# Varying a minibinder against a Proteus DUF5405 protein

Our target is the DUF5405 domain-containing protein from Proteus.

Target sequence: MEQGYVDIQDPKNGVHITGTRFAIVYWKKQFGLIEVTVIDGRVRREVIAWYDSAVNVTAGVVGAHVSRVICAEIKSISELIEVMTHVAKLCETAIEIIDPKHLGGVR

Starting binder: SQEEEDEAEKKENFENLPEMKRRFQEVHEELGVSDEELFEMFIARLKKAVEEKRKAGVSEEKINDNFKLIIFRELIKLLEEFENKIKQ

Predicted structure:
Amino acid sequence: MEQGYVDIQDPKNGVHITGTRFAIVYWKKQFGLIEVTVIDGRVRREVIAWYDSAVNVTAGVVGAHVSRVICAEIKSISELIEVMTHVAKLCETAIEIIDPKHLGGVR
Amino acid sequence: SQEEEDEAEKKENFENLPEMKRRFQEVHEELGVSDEELFEMFIARLKKAVEEKRKAGVSEEKINDNFKLIIFRELIKLLEEFENKIKQ
């Protein structure tokens, strides 16, 4: 999984979760959580965790994003829940784009 | 297994987010505790939960890997404690 996914809009290269630094990729029946950072003006993509299910990678993205923003950008319980809900919905959409059932020939 | 139980817990937690928001609104209306006050209490509890794991020797990597579950569990704990006050 060190091949570097440079085209996030291609399902094989993962789908970016808008508003976060994270993307989801599907490879060999697992979901990868990609962290996208800029180091010295260059974009770096690193798979930081692998999960065996859509719900687990969704939880991973939500947790990772919230841990980054909770002290600086969130000020209320309602706002926290809204961020969690929004990111989870974006992950659901990203997984539908990737769609393991379409990738595995279930179509 | 433990992994299947954790996955079911995560799925249930995500499905219950809209209801959790409603339950916190009820706590606010019934007890007069604002969303901001509840959030401050949540942050204090979250920090305490993380610190307890550090004191128990849990690595930063493992704490980060489990952070999503810590968030959900501390939200649920806070909500249940205040709901119990409504029942009194």

The structures and effects on binding that follow are computed predictions, presumably sensible guesses, and none has been measured.

## D35I and K68E

We begin with two mutations at once. Asp35, on the binder's second helix, hydrogen-bonds to target Ser78, while Lys68, on its third, rests against target Ala59. Together, D35I and K68E score far below the starting design, which remains our reference, the best design so far. The variant cannot be placed reliably on the target. Losing the aspartate's hydrogen bond may matter, but this step cannot separate the two mutations.

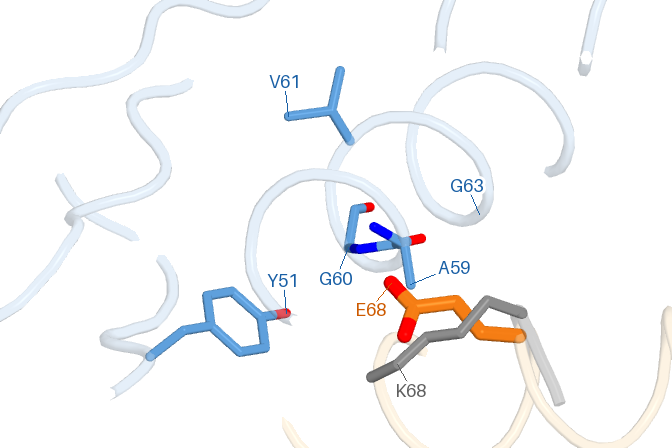
K68E near target Tyr51, Ala59 and Gly63, with the old side chain in gray, the new one in orange and target residues in blue. Dashes in these pictures mark polar contacts in a single prediction; the text follows the consensus of the predictions, so the two can differ.

## D65K and F82K

Next come D65K and F82K, at binder positions with no lasting hold on the target. The pair scores above the reference and takes its place. Lys65, on helix 3, now lies against target Tyr51, while Lys82 stays unengaged. Binder Phe24 loses touch with target Ile81, and binder Phe42 with target Ile70. Removing the aspartate or the phenylalanine could help, as could the new contact, so neither mutation gets sole credit.

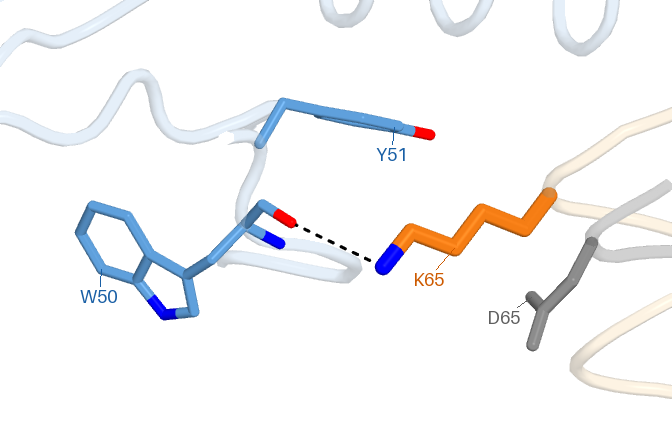
D65K beside target Trp50 and Tyr51.

## L75R

Leu75, on binder helix 3, sits against target Leu80. With L75R, the design scores far below the reference, and no dependable arrangement of the complex emerges. The likely trouble is that a long, charged side chain enters a hydrophobic patch, where it would shed water without finding a partner for its charge.

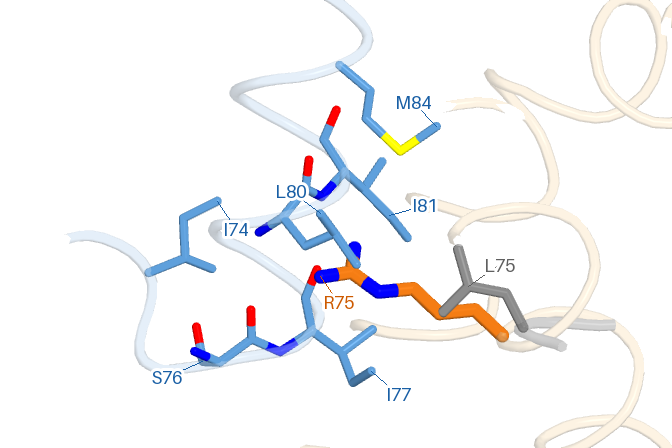
L75R overlaid on the earlier design's pose, near target Ile77, Leu80, Ile81 and Met84.

## F14L

Turn now to binder helix 1, where F14L replaces a ring nestled among target Thr58, Ala59, Val62 and Ala88. This step scores below the reference. Leucine only grazes Thr58 and Ala88, which suggests that being hydrophobic is insufficient here: these small target residues leave a space that takes a larger side chain to fill.

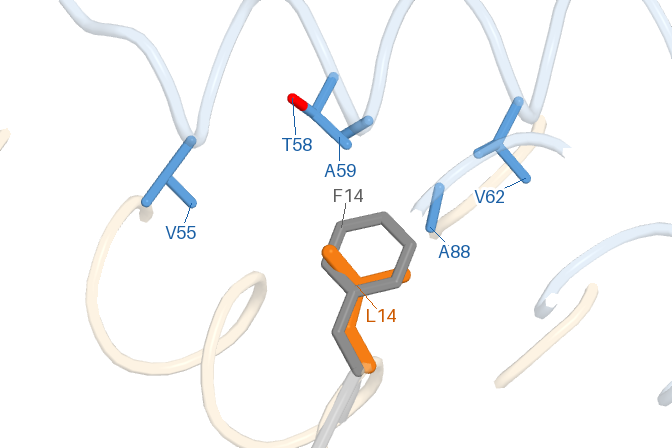
F14L among target Thr58, Ala59, Val62 and Ala88.

## F39M

On binder helix 2, Phe39 touches target Ile70, the loop from Ile74 to Ser76, and Ile77 and Leu80 beyond it. F39M scores below the reference. Methionine reaches all the same residues, so the contacts alone do not explain the drop. Perhaps its flexible, unbranched chain costs more to hold in place.

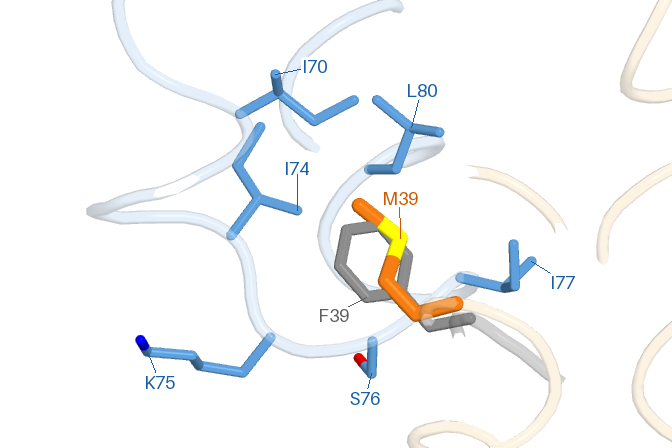
F39M with target Ile70, Ile74 through Ile77, and Leu80.

## F67H

F67H changes a ring on binder helix 3 that lies over target Gly63 and Ser67. The result scores below the reference. Histidine hydrogen-bonds to Ser67 but no longer covers Gly63, while binder Phe24 and Leu75 regain target Ile81 and Met84, respectively. The new bond may not repay the cost of partly burying a polar ring.

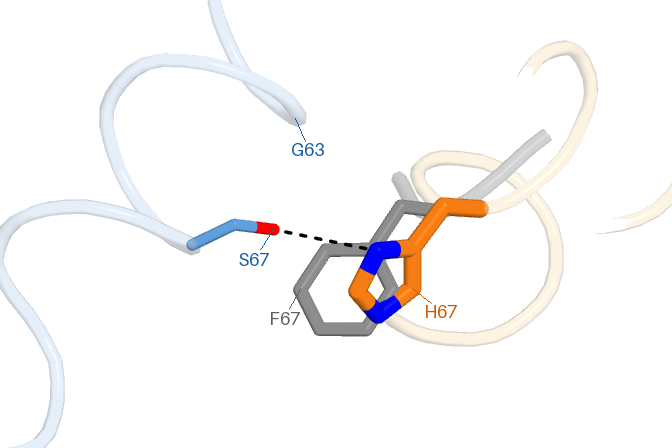
F67H opposite target Gly63 and Ser67.

## D35Q

With D35Q we return to binder Asp35. In the reference it touches target Ser76 and Ile77, and hydrogen-bonds to the backbone of Ile77 and Ser78 and to the Ser78 side chain. Glutamine scores below it. Backbone bonds to both residues remain, but the bond to the serine side chain goes. A short, negative aspartate probably suits the start of this target helix better, since backbone NH groups are typically exposed there.

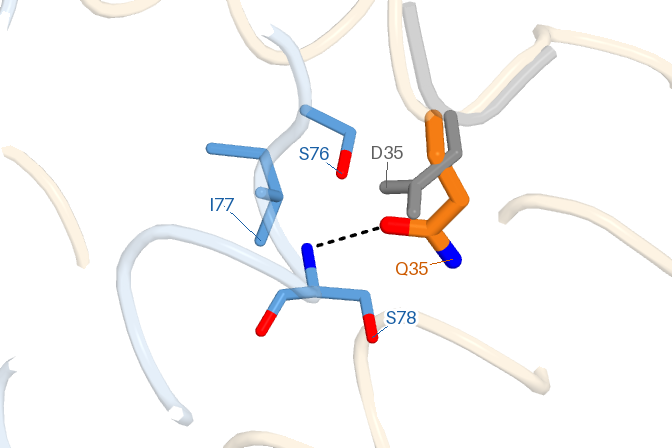
D35Q next to target Ser76, Ile77 and Ser78.

## F67T

F67T puts a small side chain where binder Phe67 covers target Gly63 and Ser67. It scores about level with the reference, so phenylalanine stays. Threonine only brushes those residues, and binder Asp35 settles against target Ser78. The ring seems dispensable, and histidine's penalty probably reflects something particular to histidine.

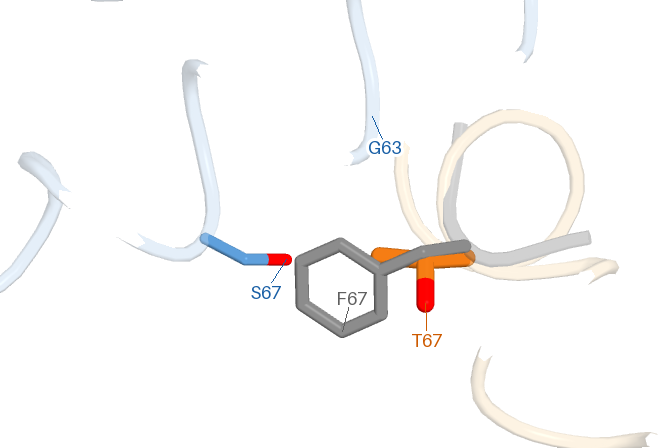
F67T with target Gly63 and Ser67.

## D35T

D35T again replaces the binder aspartate that bonds to target Ile77 and Ser78. This variant scores far below the reference. Threonine keeps only a backbone-to-backbone bond with Ile77, and added contacts from binder Phe24 to target Ile81 and binder Leu38 to Ile77 do not compensate. Threonine is short and polar too, so the aspartate's charge and geometry appear to be what count.

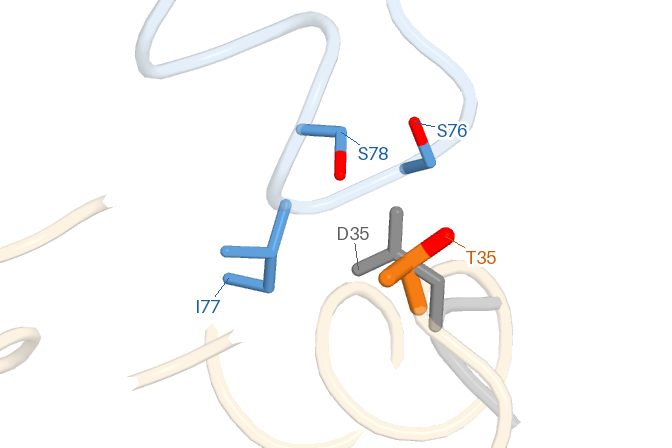
D35T beside target Ser76, Ile77 and Ser78.

## F39L and I43M

F39L and I43M alter neighbours on binder helix 2. Both old residues touch target Ile70, and Phe39 also spans Ile74 through Ile77 and Leu80. The pair scores much like the reference and is not kept. Leu39 gives up only Ile70, which Met43 still touches. Binder Lys21, Phe24 and Leu38 pick up target Glu82, Ile81 and Ile77, respectively, possibly offsetting the smaller side chain.

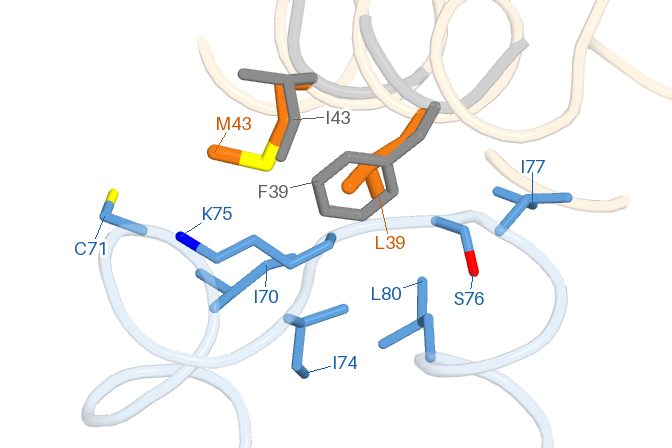
F39L and I43M near target Ile70, Cys71, Ile74 through Ile77, and Leu80.

## K10L

Lys10, on binder helix 1, hydrogen-bonds to target Asn56 and leans on Ala59. K10L scores far above the reference, and we carry it forward. Leucine keeps the Ala59 contact and gives up the bond. Elsewhere, binder Lys21 and Phe24 meet target Glu82 and Ile81, and binder Asp35 bonds to target Ser76. The gain plausibly comes from taking a charge away from a largely nonpolar surface.

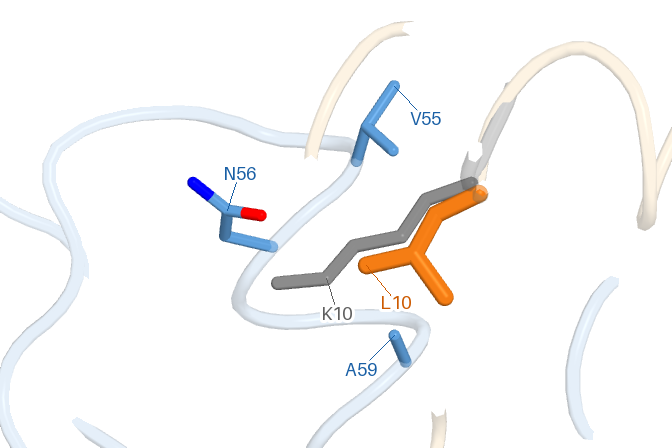
K10L facing target Val55, Asn56 and Ala59.

## K68A

Binder Lys68 touches that same target Ala59 from helix 3. Trimming it with K68A gives a design that scores above the reference and replaces it. Alanine still reaches Ala59. Binder Lys65 now bonds to the backbone of target Trp50 and meets Tyr51 through packing and a backbone hydrogen bond, although binder Leu75 loses target Met84. A small, neutral residue may let this stretch of helix sit more snugly.

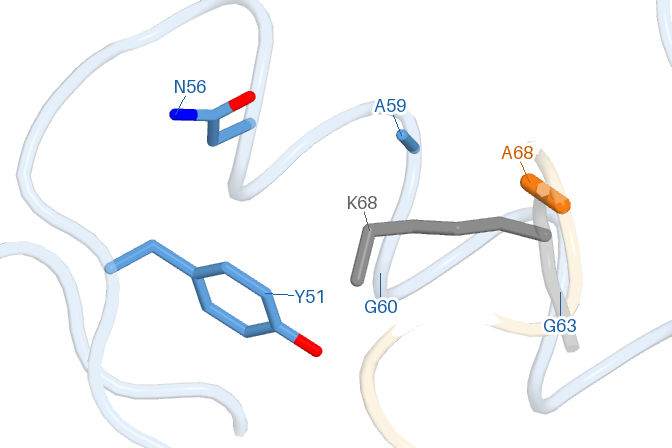
K68A near target Tyr51, Asn56, Ala59, Gly60 and Gly63.

## L10A and R54K

L10A shortens the binder leucine resting on target Ala59, while R54K changes a helix 2 residue with no stable target partner. The variant scores on a par with the reference, which stands. Ala10 only skims target Val55 and Ala59. Nearby contacts shift: binder Glu3 and Glu7 gain backbone hydrogen bonds with target Asn56, and Glu7 loses its bond to target Ser53. This suggests that removing Lys10 matters more than leucine's bulk.

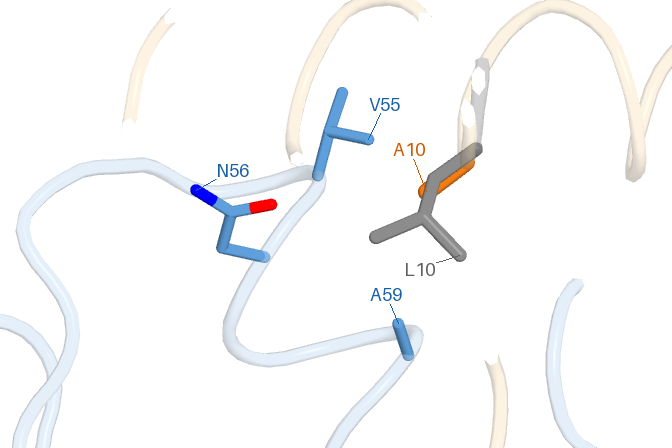
L10A with target Val55, Asn56 and Ala59.

## F39L

Here F39L comes alone, replacing the binder ring that lies against target Ile70, Ile74 through Ile77, and Leu80. It scores neither clearly above nor below the reference, so Phe39 stays. Leucine keeps all those partners while the surrounding packing rearranges. Apparently a branched hydrophobic side chain can stand in for the ring better than methionine can.

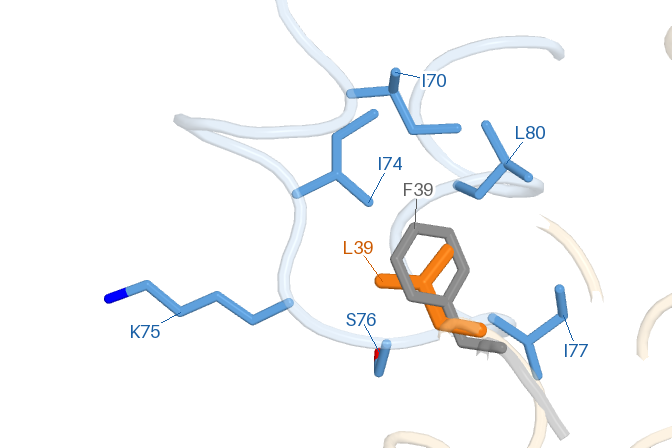
F39L among target Ile70, Ile74 through Ile77, and Leu80.

## K65M

K65M removes the charge from binder Lys65, which hydrogen-bonds with target Trp50 and Tyr51 and lies against the tyrosine. The two designs score about the same, and we keep lysine. Methionine touches target Ala49 instead. The lysine's bonds therefore look optional, and the earlier paired gain may owe more to losing Asp65, or to F82K.

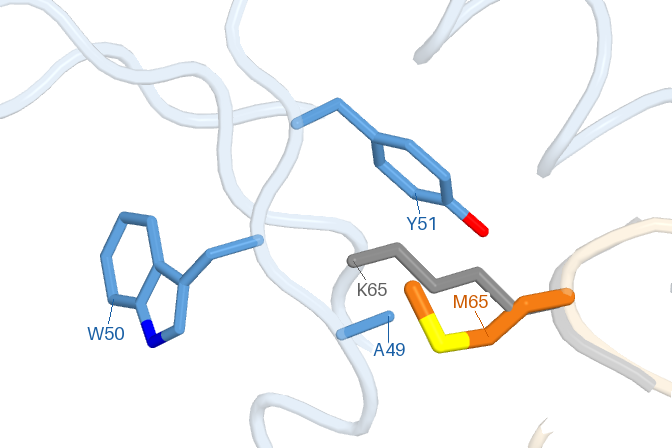
K65M alongside target Ala49, Trp50 and Tyr51.

## E7D and K21T

E7D and K21T both fall on binder helix 1. Glu7 bonds to target Ser53, touches Val55 and Asn56, and sits near the like-charged Asp52. Lys21 rests on target Ile81 and forms a salt bridge with Glu82. The variant scores roughly even with the reference and is set aside. Asp7 bonds to both Ser53 and Asn56, while Thr21 hardly reaches Ile81. Either the lost salt bridge contributes little or the two mutations offset each other.

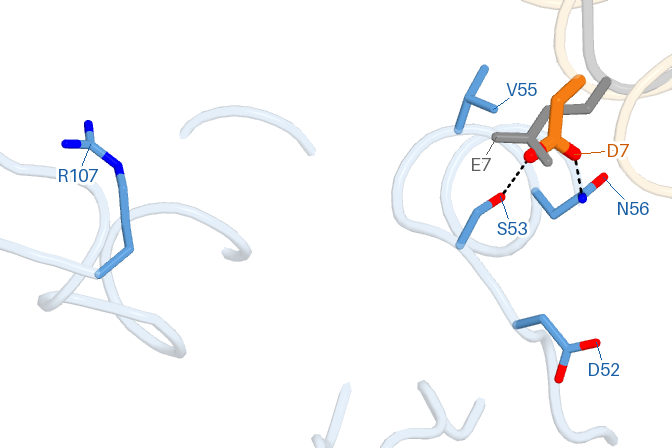
E7D near target Asp52, Ser53, Val55 and Asn56.

## F39Y

F39Y adds a hydroxyl to the binder ring that sits between target Ile70, the adjoining loop and Leu80. We see it score essentially level with the reference, which is retained. Tyrosine hydrogen-bonds to the Ile70 backbone and keeps the ring's other partners. The bond may simply replace one that the hydroxyl would make with water.

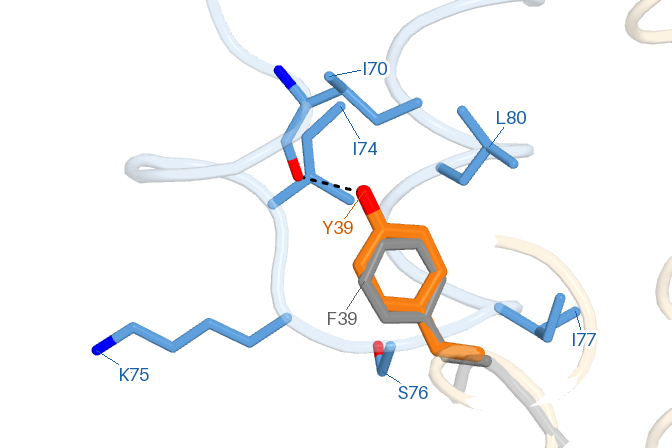
F39Y beside target Ile70, Ile74 through Ile77, and Leu80.

## I43F

I43F enlarges a residue on binder helix 2 that touches target Ile70. This step scores about the same as the reference, so isoleucine stays. The ring reaches target Cys71 as well as Ile70, but binder Phe39 loses target Leu80. The extra bulk seems to trade one contact for another.

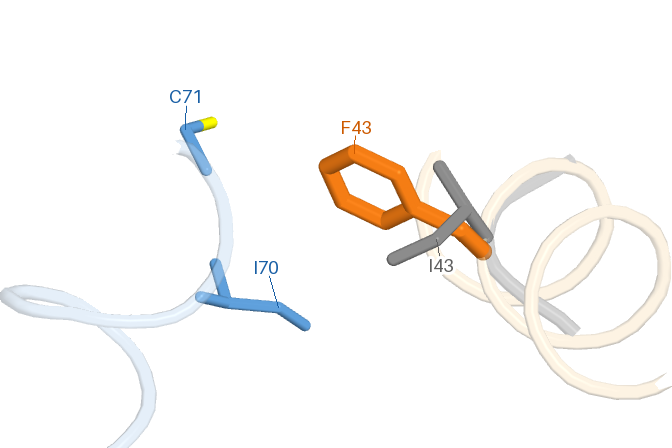
I43F against target Ile70 and Cys71.

## The design with K10L, D65K, K68A and F82K

The best design overall carries these four mutations. It scores far above the start, and its interface is predicted with confidence.

Final sequence: SQEEEDEAELKENFENLPEMKRRFQEVHEELGVSDEELFEMFIARLKKAVEEKRKAGVSEEKINKNFALIIFRELIKLLEEKENKIKQ

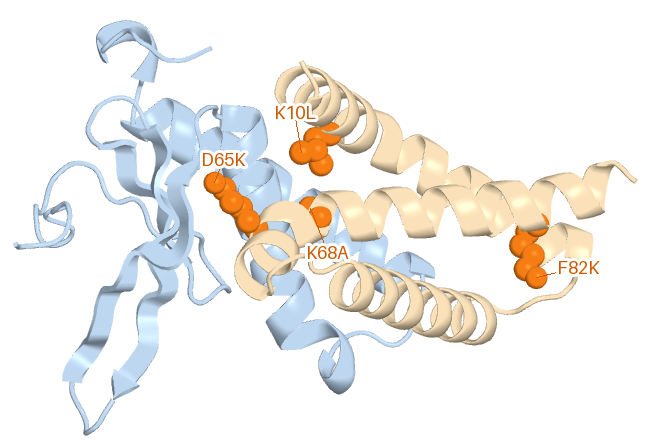
The whole final complex, with the target in pale blue, the binder in pale orange and the side chains changed by K10L, D65K, K68A and F82K as orange spheres.

So what does this target want from a binder? The predictions favor a hydrophobic face anchored by a precise polar contact. That contact is binder Asp35, beside target Ser76 to Ser78, where both glutamine and threonine weaken predicted binding. On the binder's hydrophobic face, they favor a large ring at position 14, leucine at 75 against target Leu80, and phenylalanine, tyrosine or leucine at 39.

Around target Ala59, they favor uncharged binder residues: leucine or probably alanine at 10, and alanine at 68. Binder positions 43 and 65 look more forgiving, with 43 accepting other hydrophobic side chains and 65 taking lysine or methionine.

The binder residues to avoid, by these predictions, are lysine at 10 or 68, arginine at 75, leucine at 14, methionine at 39 and histidine at 67. An added hydrogen bond does not by itself promise tighter predicted binding, whereas keeping charge off the target's nonpolar patches is favored repeatedly.